A lysine on one helix of the target, a DUF6584 family protein from Chryseobacterium, stood out in the binding site, with a phenylalanine and two glutamates as its neighbours. The binder was a 114-residue nanobody, and both chains are numbered sequentially here, without an antibody scheme. All structures, and the direction of every shift in binding, came from computation and were not checked by measurement.

Target sequence: MGTIFYRIEKDLKAGRKKKACDRLRNLINEFPDDLSLRDKLAQIYYDSGFKDEAGKFWILSEPQNFEMKEAIEMYRNSLSYSGNAILKDIVFRGDKTQLSEYAKNILKQLETDSFKKTKHIPDFKRKQREKGN

Starting nanobody: QVQLVESGGGLVQVGGSLRLSCVVSGSIFSESEIGWYRQAPGKRREMVADIQPGDKEFYAGSVKGRFTISRDNAKKTSYLQMNNVKPEDTGVYYCRLANVDEYWGQGTQVTVSS

Here is the predicted structure of the unmutated complex.
């Protein structure tokens, strides 16, 4: 874990943003419940001018500044504020019980909107939990 | 049932001031995020200002220093004070309330004229 973060920082310092993003995406797949990984990837996208993509990876994070809040709202707007579309795009596969109350509330808001408009709530949680605990 | 009713829109001269109100019924107002958004013809809806349950405020750069968001929990009302308005502030202003659910008002028109 510590070694991979060192490699990510090394790649960023060397200007290898794509490699750093690829490493973060792999970590997010392995640890979908760890929102700090999404926060780091979002920051790289934001710094690169991809505000909508940054908003996608920040959407479950409590905004700490206007930068985050703006990016999240740009992302939501890009999908017409549709809970169904957003859920299908972010494809959260983690265990919701491991999330902060803020993140749980955001997911609940998206699910409520999705059900209200489509009578459906997308479910992407894998049936088999990852090995290792 | 949750309802949001915006009011206070209208015609305002450049450099003038206008105060928008959003009255909320049927929800736990004090624990909700309240946002103000606007949409000009042919443009995407954009966030103007936002106030969190803990009262932290966020402003779009285009309105920072000119607009102030506030709320009165006892009256279940949010206000958007618009000062030194500009032609680019013209649009329909929407109130948004979010907690476990998300709600929008129907909007109020603001038109800035010279």

That lysine, target K69, began in a salt bridge with binder E33 and lay against binder M47, D50 and F58. Further along the site, CDR3 reached target R76 and Q109. Each candidate was made from, and compared with, the best design up to that point, called the parent.

## Candidate 1: E33R

The CDR1 change E33R was expected to reduce affinity and was not kept. The glutamate had paired with target K69 while sitting near the like charge of target E73. No reliable pose emerged with arginine, plausibly because a positive side chain now faced the lysine.

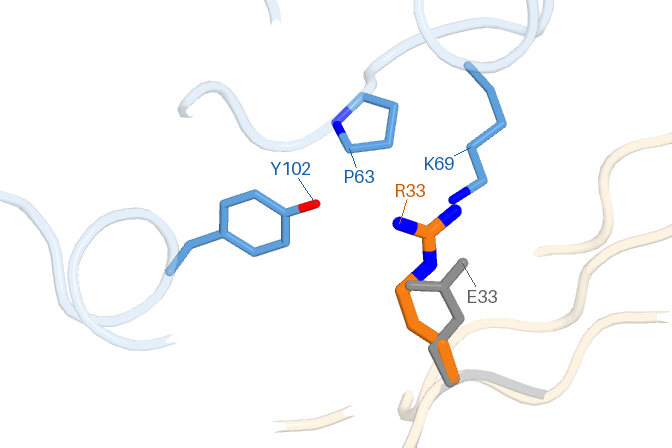
E33R laid onto the parent's pose, with the old side chain in gray, the new one in orange and target P63, K69 and Y102 in blue. In every panel, a dashed line is a polar contact in that particular model; the text follows the consensus of the predictions, so the two can differ.

## Candidate 2: F58L

With F58L in CDR2, affinity was expected to stay about the same, and the parent retained F58. The ring had rested on target P63, N65, F66 and K69, whereas leucine reached only N65 and K69. A smaller hydrophobic side chain apparently sufficed here.

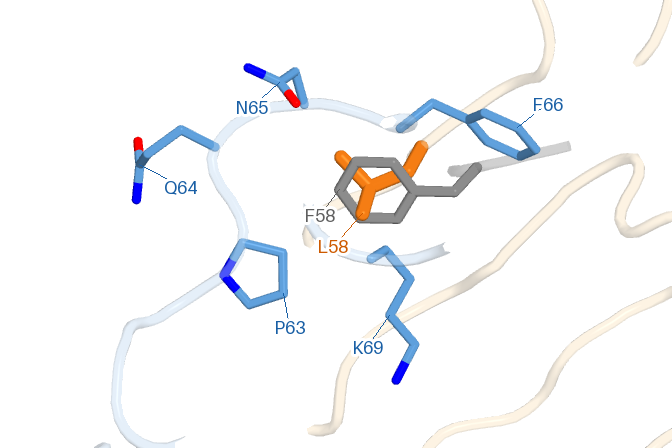
F58L beside target P63, Q64, N65, F66 and K69.

## Candidate 3: N99L

N99L, in CDR3, was expected to enhance affinity and was carried forward. A backbone hydrogen bond to target Q109 gave way to packing against target R76 and Q109, and binder F58 picked up target Q64. Arginine and glutamine have hydrocarbon stems beneath their polar tips, which may have suited leucine.

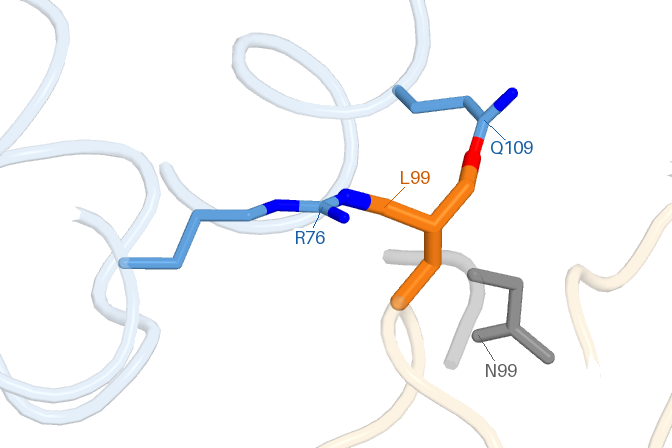
N99L near target R76 and Q109, with the old binder laid onto the new pose.

## Candidate 4: E33D and D50E

Together, E33D in CDR1 and D50E in CDR2 were expected to reduce affinity sharply, so the parent stood. Binder E33 had formed a salt bridge with target K69, and binder D50 had lain against that lysine. The candidate could not be placed with confidence. Both changes preserved charge, suggesting that side-chain reach mattered, although neither could be blamed alone.

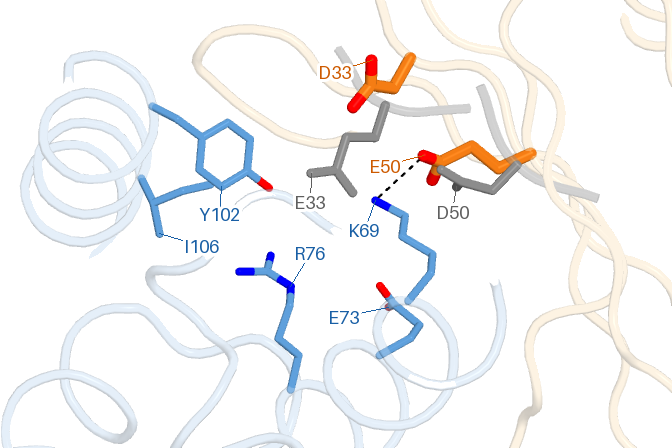
E33D and D50E with target K69, E73, R76, Y102 and I106.

## Candidate 5: Y59N and R96P

Combining Y59N in CDR2 with R96P in CDR3 was expected to reduce affinity greatly, and neither was kept. Binder Y59 had only grazed target F66, while binder R96 had packed against target Y81 and hydrogen-bonded to it. The new binding geometry was uncertain. Proline could not supply that bond and may have distorted the base of CDR3, but its effect was not separated from that of Y59N.

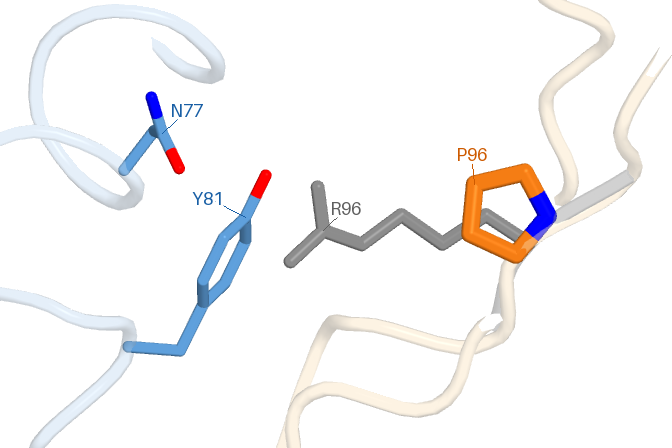
R96P beside target N77 and Y81.

## Candidate 6: F58I

The CDR2 change F58I was expected to reduce affinity steeply and was dropped. In this parent, phenylalanine covered target P63, Q64, N65 and F66; isoleucine yielded no dependable pose. Since leucine had been tolerated, albeit in an earlier parent, branching next to the backbone seemed a likelier problem than loss of the ring.

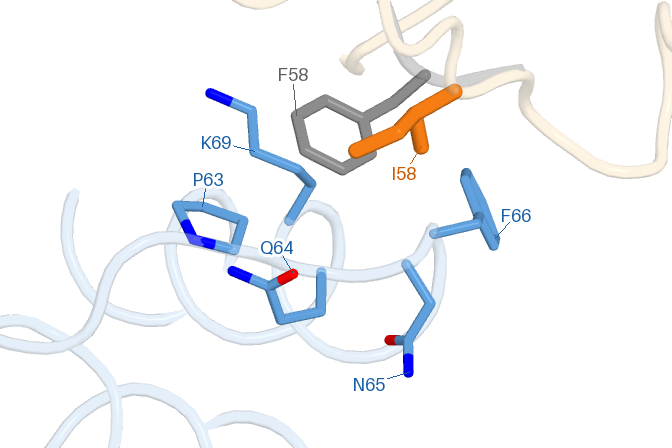
F58I with target P63, Q64, N65, F66 and K69.

## Candidate 7: Q52E

Q52E, also in CDR2, was expected to reduce affinity by a wide margin, leaving the parent unchanged. Glutamine had made only glancing contact with target K69 and target Y102, and the candidate had no trustworthy placement. An acid near a lysine would ordinarily look attractive, so the contacts did not explain this result.

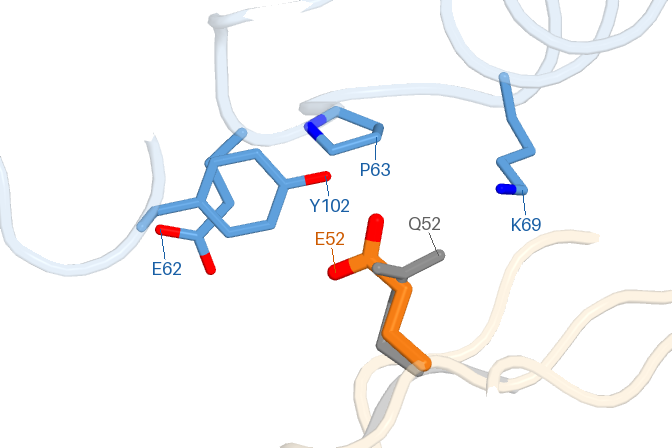
Q52E laid onto the parent's pose, near target E62, P63, K69 and Y102.

## Candidate 8: E102A

In CDR3, E102A was expected to enhance affinity and entered the parent. The glutamate's initial salt bridge to target R76 was already absent, and it lay against target Y81 instead. Alanine kept that contact, perhaps sparing the cost of drawing a charge out of water. Elsewhere, binder F58 traded target Q64 for K69, binder V100 gained target D113, and binder L99 lost target Q109.

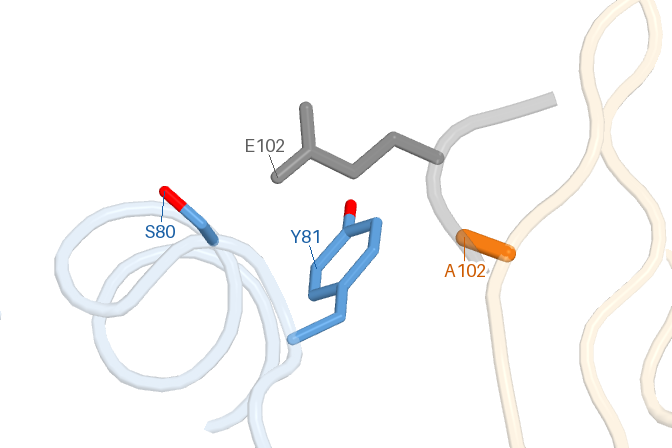
E102A beside target S80 and Y81.

## Candidate 9: E33D and Q52E

The pairing of E33D in CDR1 and Q52E in CDR2 was expected to enhance affinity, and both were carried forward. The shorter D33 kept the salt bridge to target K69 without crowding the negative charge of target E73. Binder E52 turned a faint contact with the same lysine into another salt bridge.

Each change had appeared before in a candidate predicted to bind far more weakly, E33D alongside D50E and Q52E alone. Shortening residue 33 may have made room for another acid, but the parent had also acquired A102, so the reversal could not be assigned to the pairing alone.

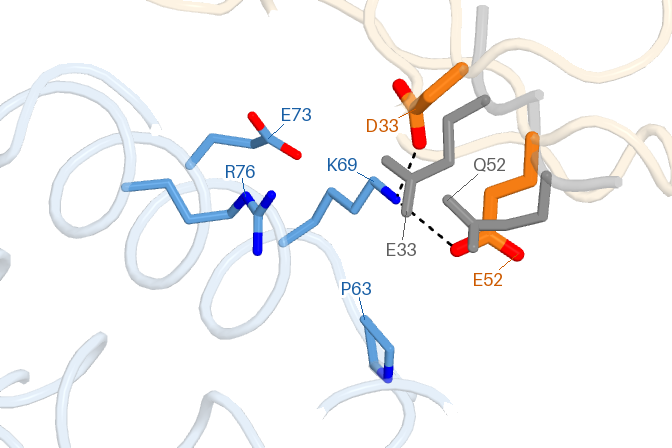
E33D and Q52E with target P63, K69, E73 and R76.

## Candidate 10: R96N

R96N, at the base of CDR3, was expected to reduce affinity and was set aside. By now the arginine lay along target E73 and formed a salt bridge with it. Asparagine, shorter and neutral, made no lasting contact. Binder M47 also lost target E70, and binder K56 and F58 lost target P63, suggesting that the arginine helped seat the wider interface.

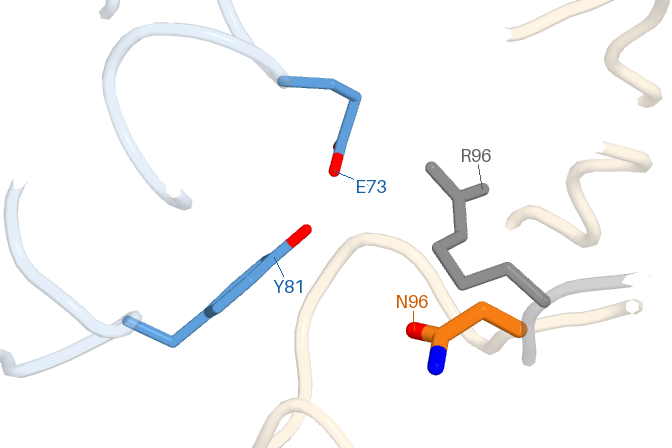
R96N near target E73 and Y81.

## Candidate 11: D101Y and A102G

The adjacent CDR3 changes D101Y and A102G were expected to reduce affinity severely, and the parent stood. Binder D101 had bridged to target K117 despite the nearby negative charge of target D113. Tyrosine replaced that bridge with packing on target Y81 and D113, while glycine gave up most of alanine's contact with Y81. Binder R96 gained target Y81, and binder M47 lost target E70. The missing charge pair, the missing methyl group or a looser loop could each have contributed.

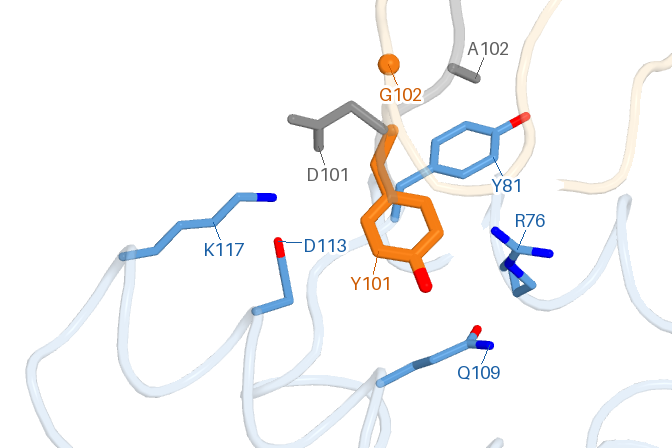
D101Y and A102G with target R76, Y81, Q109, D113 and K117.

## Candidate 12: R96S

The CDR3 change R96S was expected to reduce affinity, so arginine stayed. Serine held no persistent contact in place of the packing and salt bridge with target E73, and binder M47 again slipped off target E70. As with asparagine, a small polar group seemed unable to replace a long, positive one.

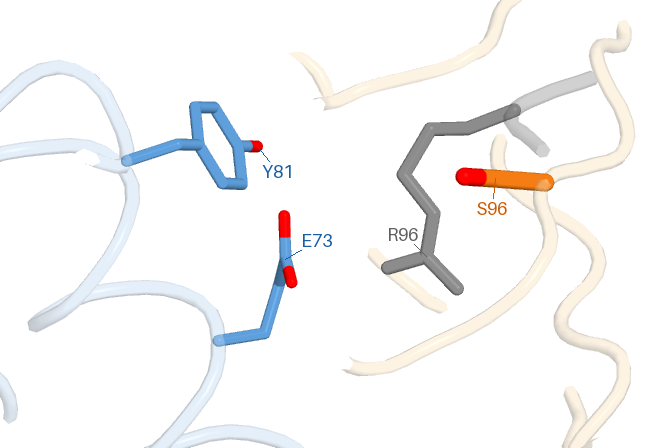
R96S near target E73 and Y81.

## Candidate 13: D50W and D101W

Introducing D50W in CDR2 and D101W in CDR3 was expected to reduce affinity greatly; neither was retained. The aspartates had formed salt bridges with target K69 and K117, respectively. Binder W50 lay against target K69 and E73, binder W101 found no stable partner, and binder F58 lost target K69. Bulk apparently could not replace charge pairing, though the share of each change was unresolved.

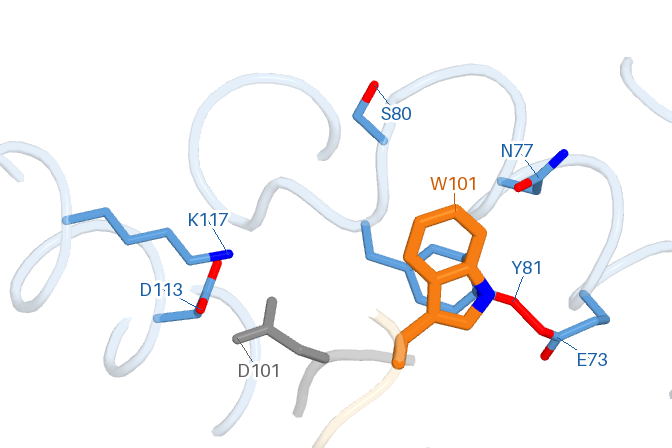
D101W with target E73, N77, S80, Y81, D113 and K117.

## Candidate 14: I34V and V100T

I34V in CDR1 with V100T in CDR3 was expected to enhance affinity, and this candidate became the parent. Binder residue 34 had no sustained target contact in either form, and threonine lay against target D113 as valine had. Binder A98 gained target Y81, binder L99 gained a backbone hydrogen bond to target R76, and binder M47 lost target K69. A hydroxyl may have suited the acidic neighbour, or the smaller residue 34 may have let the loops resettle; neither change was tested alone.

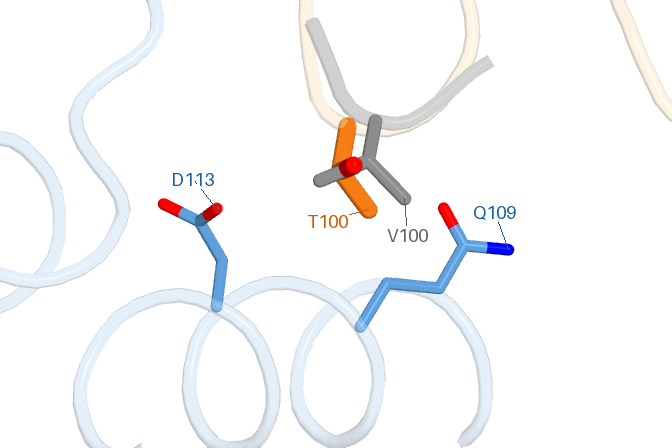
V100T beside target Q109 and D113.

## Candidate 15: R96N

Made in the new parent, R96N in CDR3 was expected to reduce affinity sharply and was again discarded. The packing and salt bridge with target E73 vanished. Binder M47 shifted from target E70 to K69, binder K56 lost its hydrogen bond to the backbone of target P63, and binder A98 left target Y81. The larger penalty this time might mean that the newer CDR3 packing also depended on the arginine.

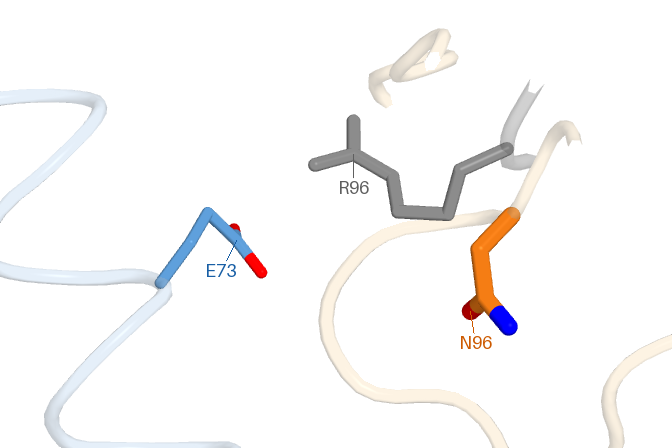
R96N beside target E73.

## Candidate 16: A102D

A102D, in CDR3, was expected to reduce affinity strongly, and alanine remained. Aspartate still touched target Y81, but binder R96 no longer packed against target E73, binder A98 lost target Y81, and binder L99 lost its backbone bond to target R76. Taken with the earlier glutamate, this suggested that an acid here fitted poorly against the aromatic ring.

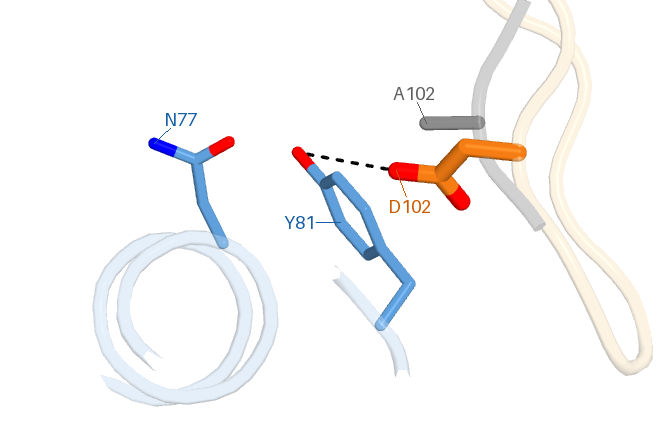
A102D near target N77 and Y81.

## Candidate 17: A98V

The CDR3 change A98V was expected to leave affinity essentially unchanged and was not adopted. Both side chains rested on target Y81, and the extra methyl groups found no new partner. Alanine seemed to provide enough surface already.

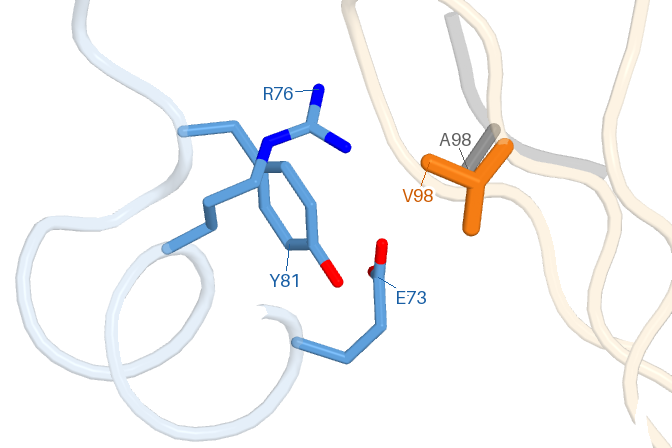
A98V with target E73, R76 and Y81.

## Candidate 18: E52W

In CDR2, E52W was expected to reduce affinity, and the parent kept its glutamate. Tryptophan exchanged the salt bridge to target K69 for packing against target E62 and P63. Binder M47 gained target K69 and binder T100 gained target Q109, but the added contact apparently did not repay the lost charge pair.

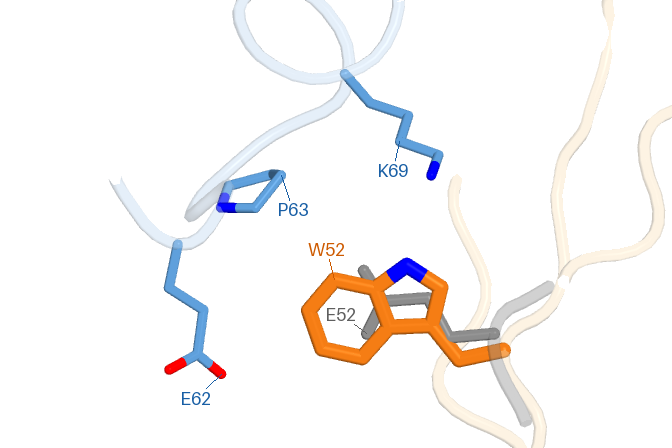
E52W beside target E62, P63 and K69.

## The final design

Candidate 14 was the best overall, carrying E33D, I34V, Q52E, N99L, V100T and E102A. Together these changes were expected to enhance affinity greatly over the starting nanobody, and the interface was modelled with confidence.

Final sequence: QVQLVESGGGLVQVGGSLRLSCVVSGSIFSESDVGWYRQAPGKRREMVADIEPGDKEFYAGSVKGRFTISRDNAKKTSYLQMNNVKPEDTGVYYCRLALTDAYWGQGTQVTVSS

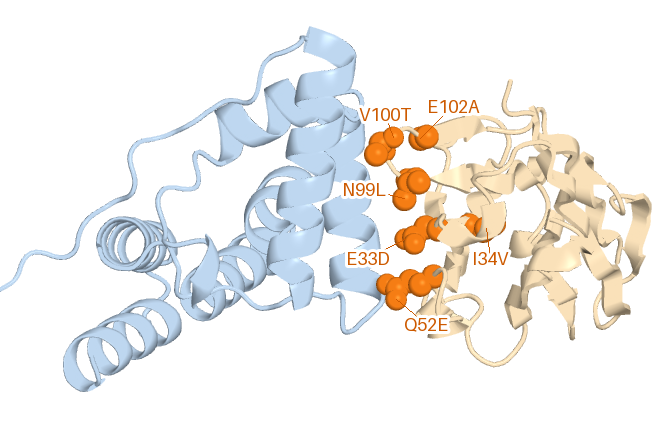
The whole final complex, with the target in pale blue, the binder in pale orange and the side chains that differ from the start as orange spheres.

## What the target wanted

The predictions favored matched charges at the right reach. Binder D33, D50 and E52 gathered around target K69, binder R96 paired with target E73, and binder D101 paired with target K117. The evidence was most direct for the long, positive side chain at 96 and for the acid at 52, which helped only in a background containing D33 and A102.

Around those charges, the models favored hydrophobic packing by binder M47, F58 and A60 over target F66, with binder K56 bonding to the backbone of target P63. Of these binder positions only 58 was varied, accepting leucine in the starting design. In CDR3, small nonpolar side chains at 98 and 102 suited target Y81, leucine was preferred to asparagine at 99, and threonine at 100 was favored together with valine at 34.

The predictions argued against a positive charge at binder position 33, isoleucine at 58, short neutral residues at 96 and acids at 102. They also disfavored every candidate that exchanged an acid at 50, 52 or 101 for a large aromatic group, although 50 and 101 were changed only in combinations. Even added or resized acids near target K69 could lower predicted affinity, so that cluster was best judged as a unit.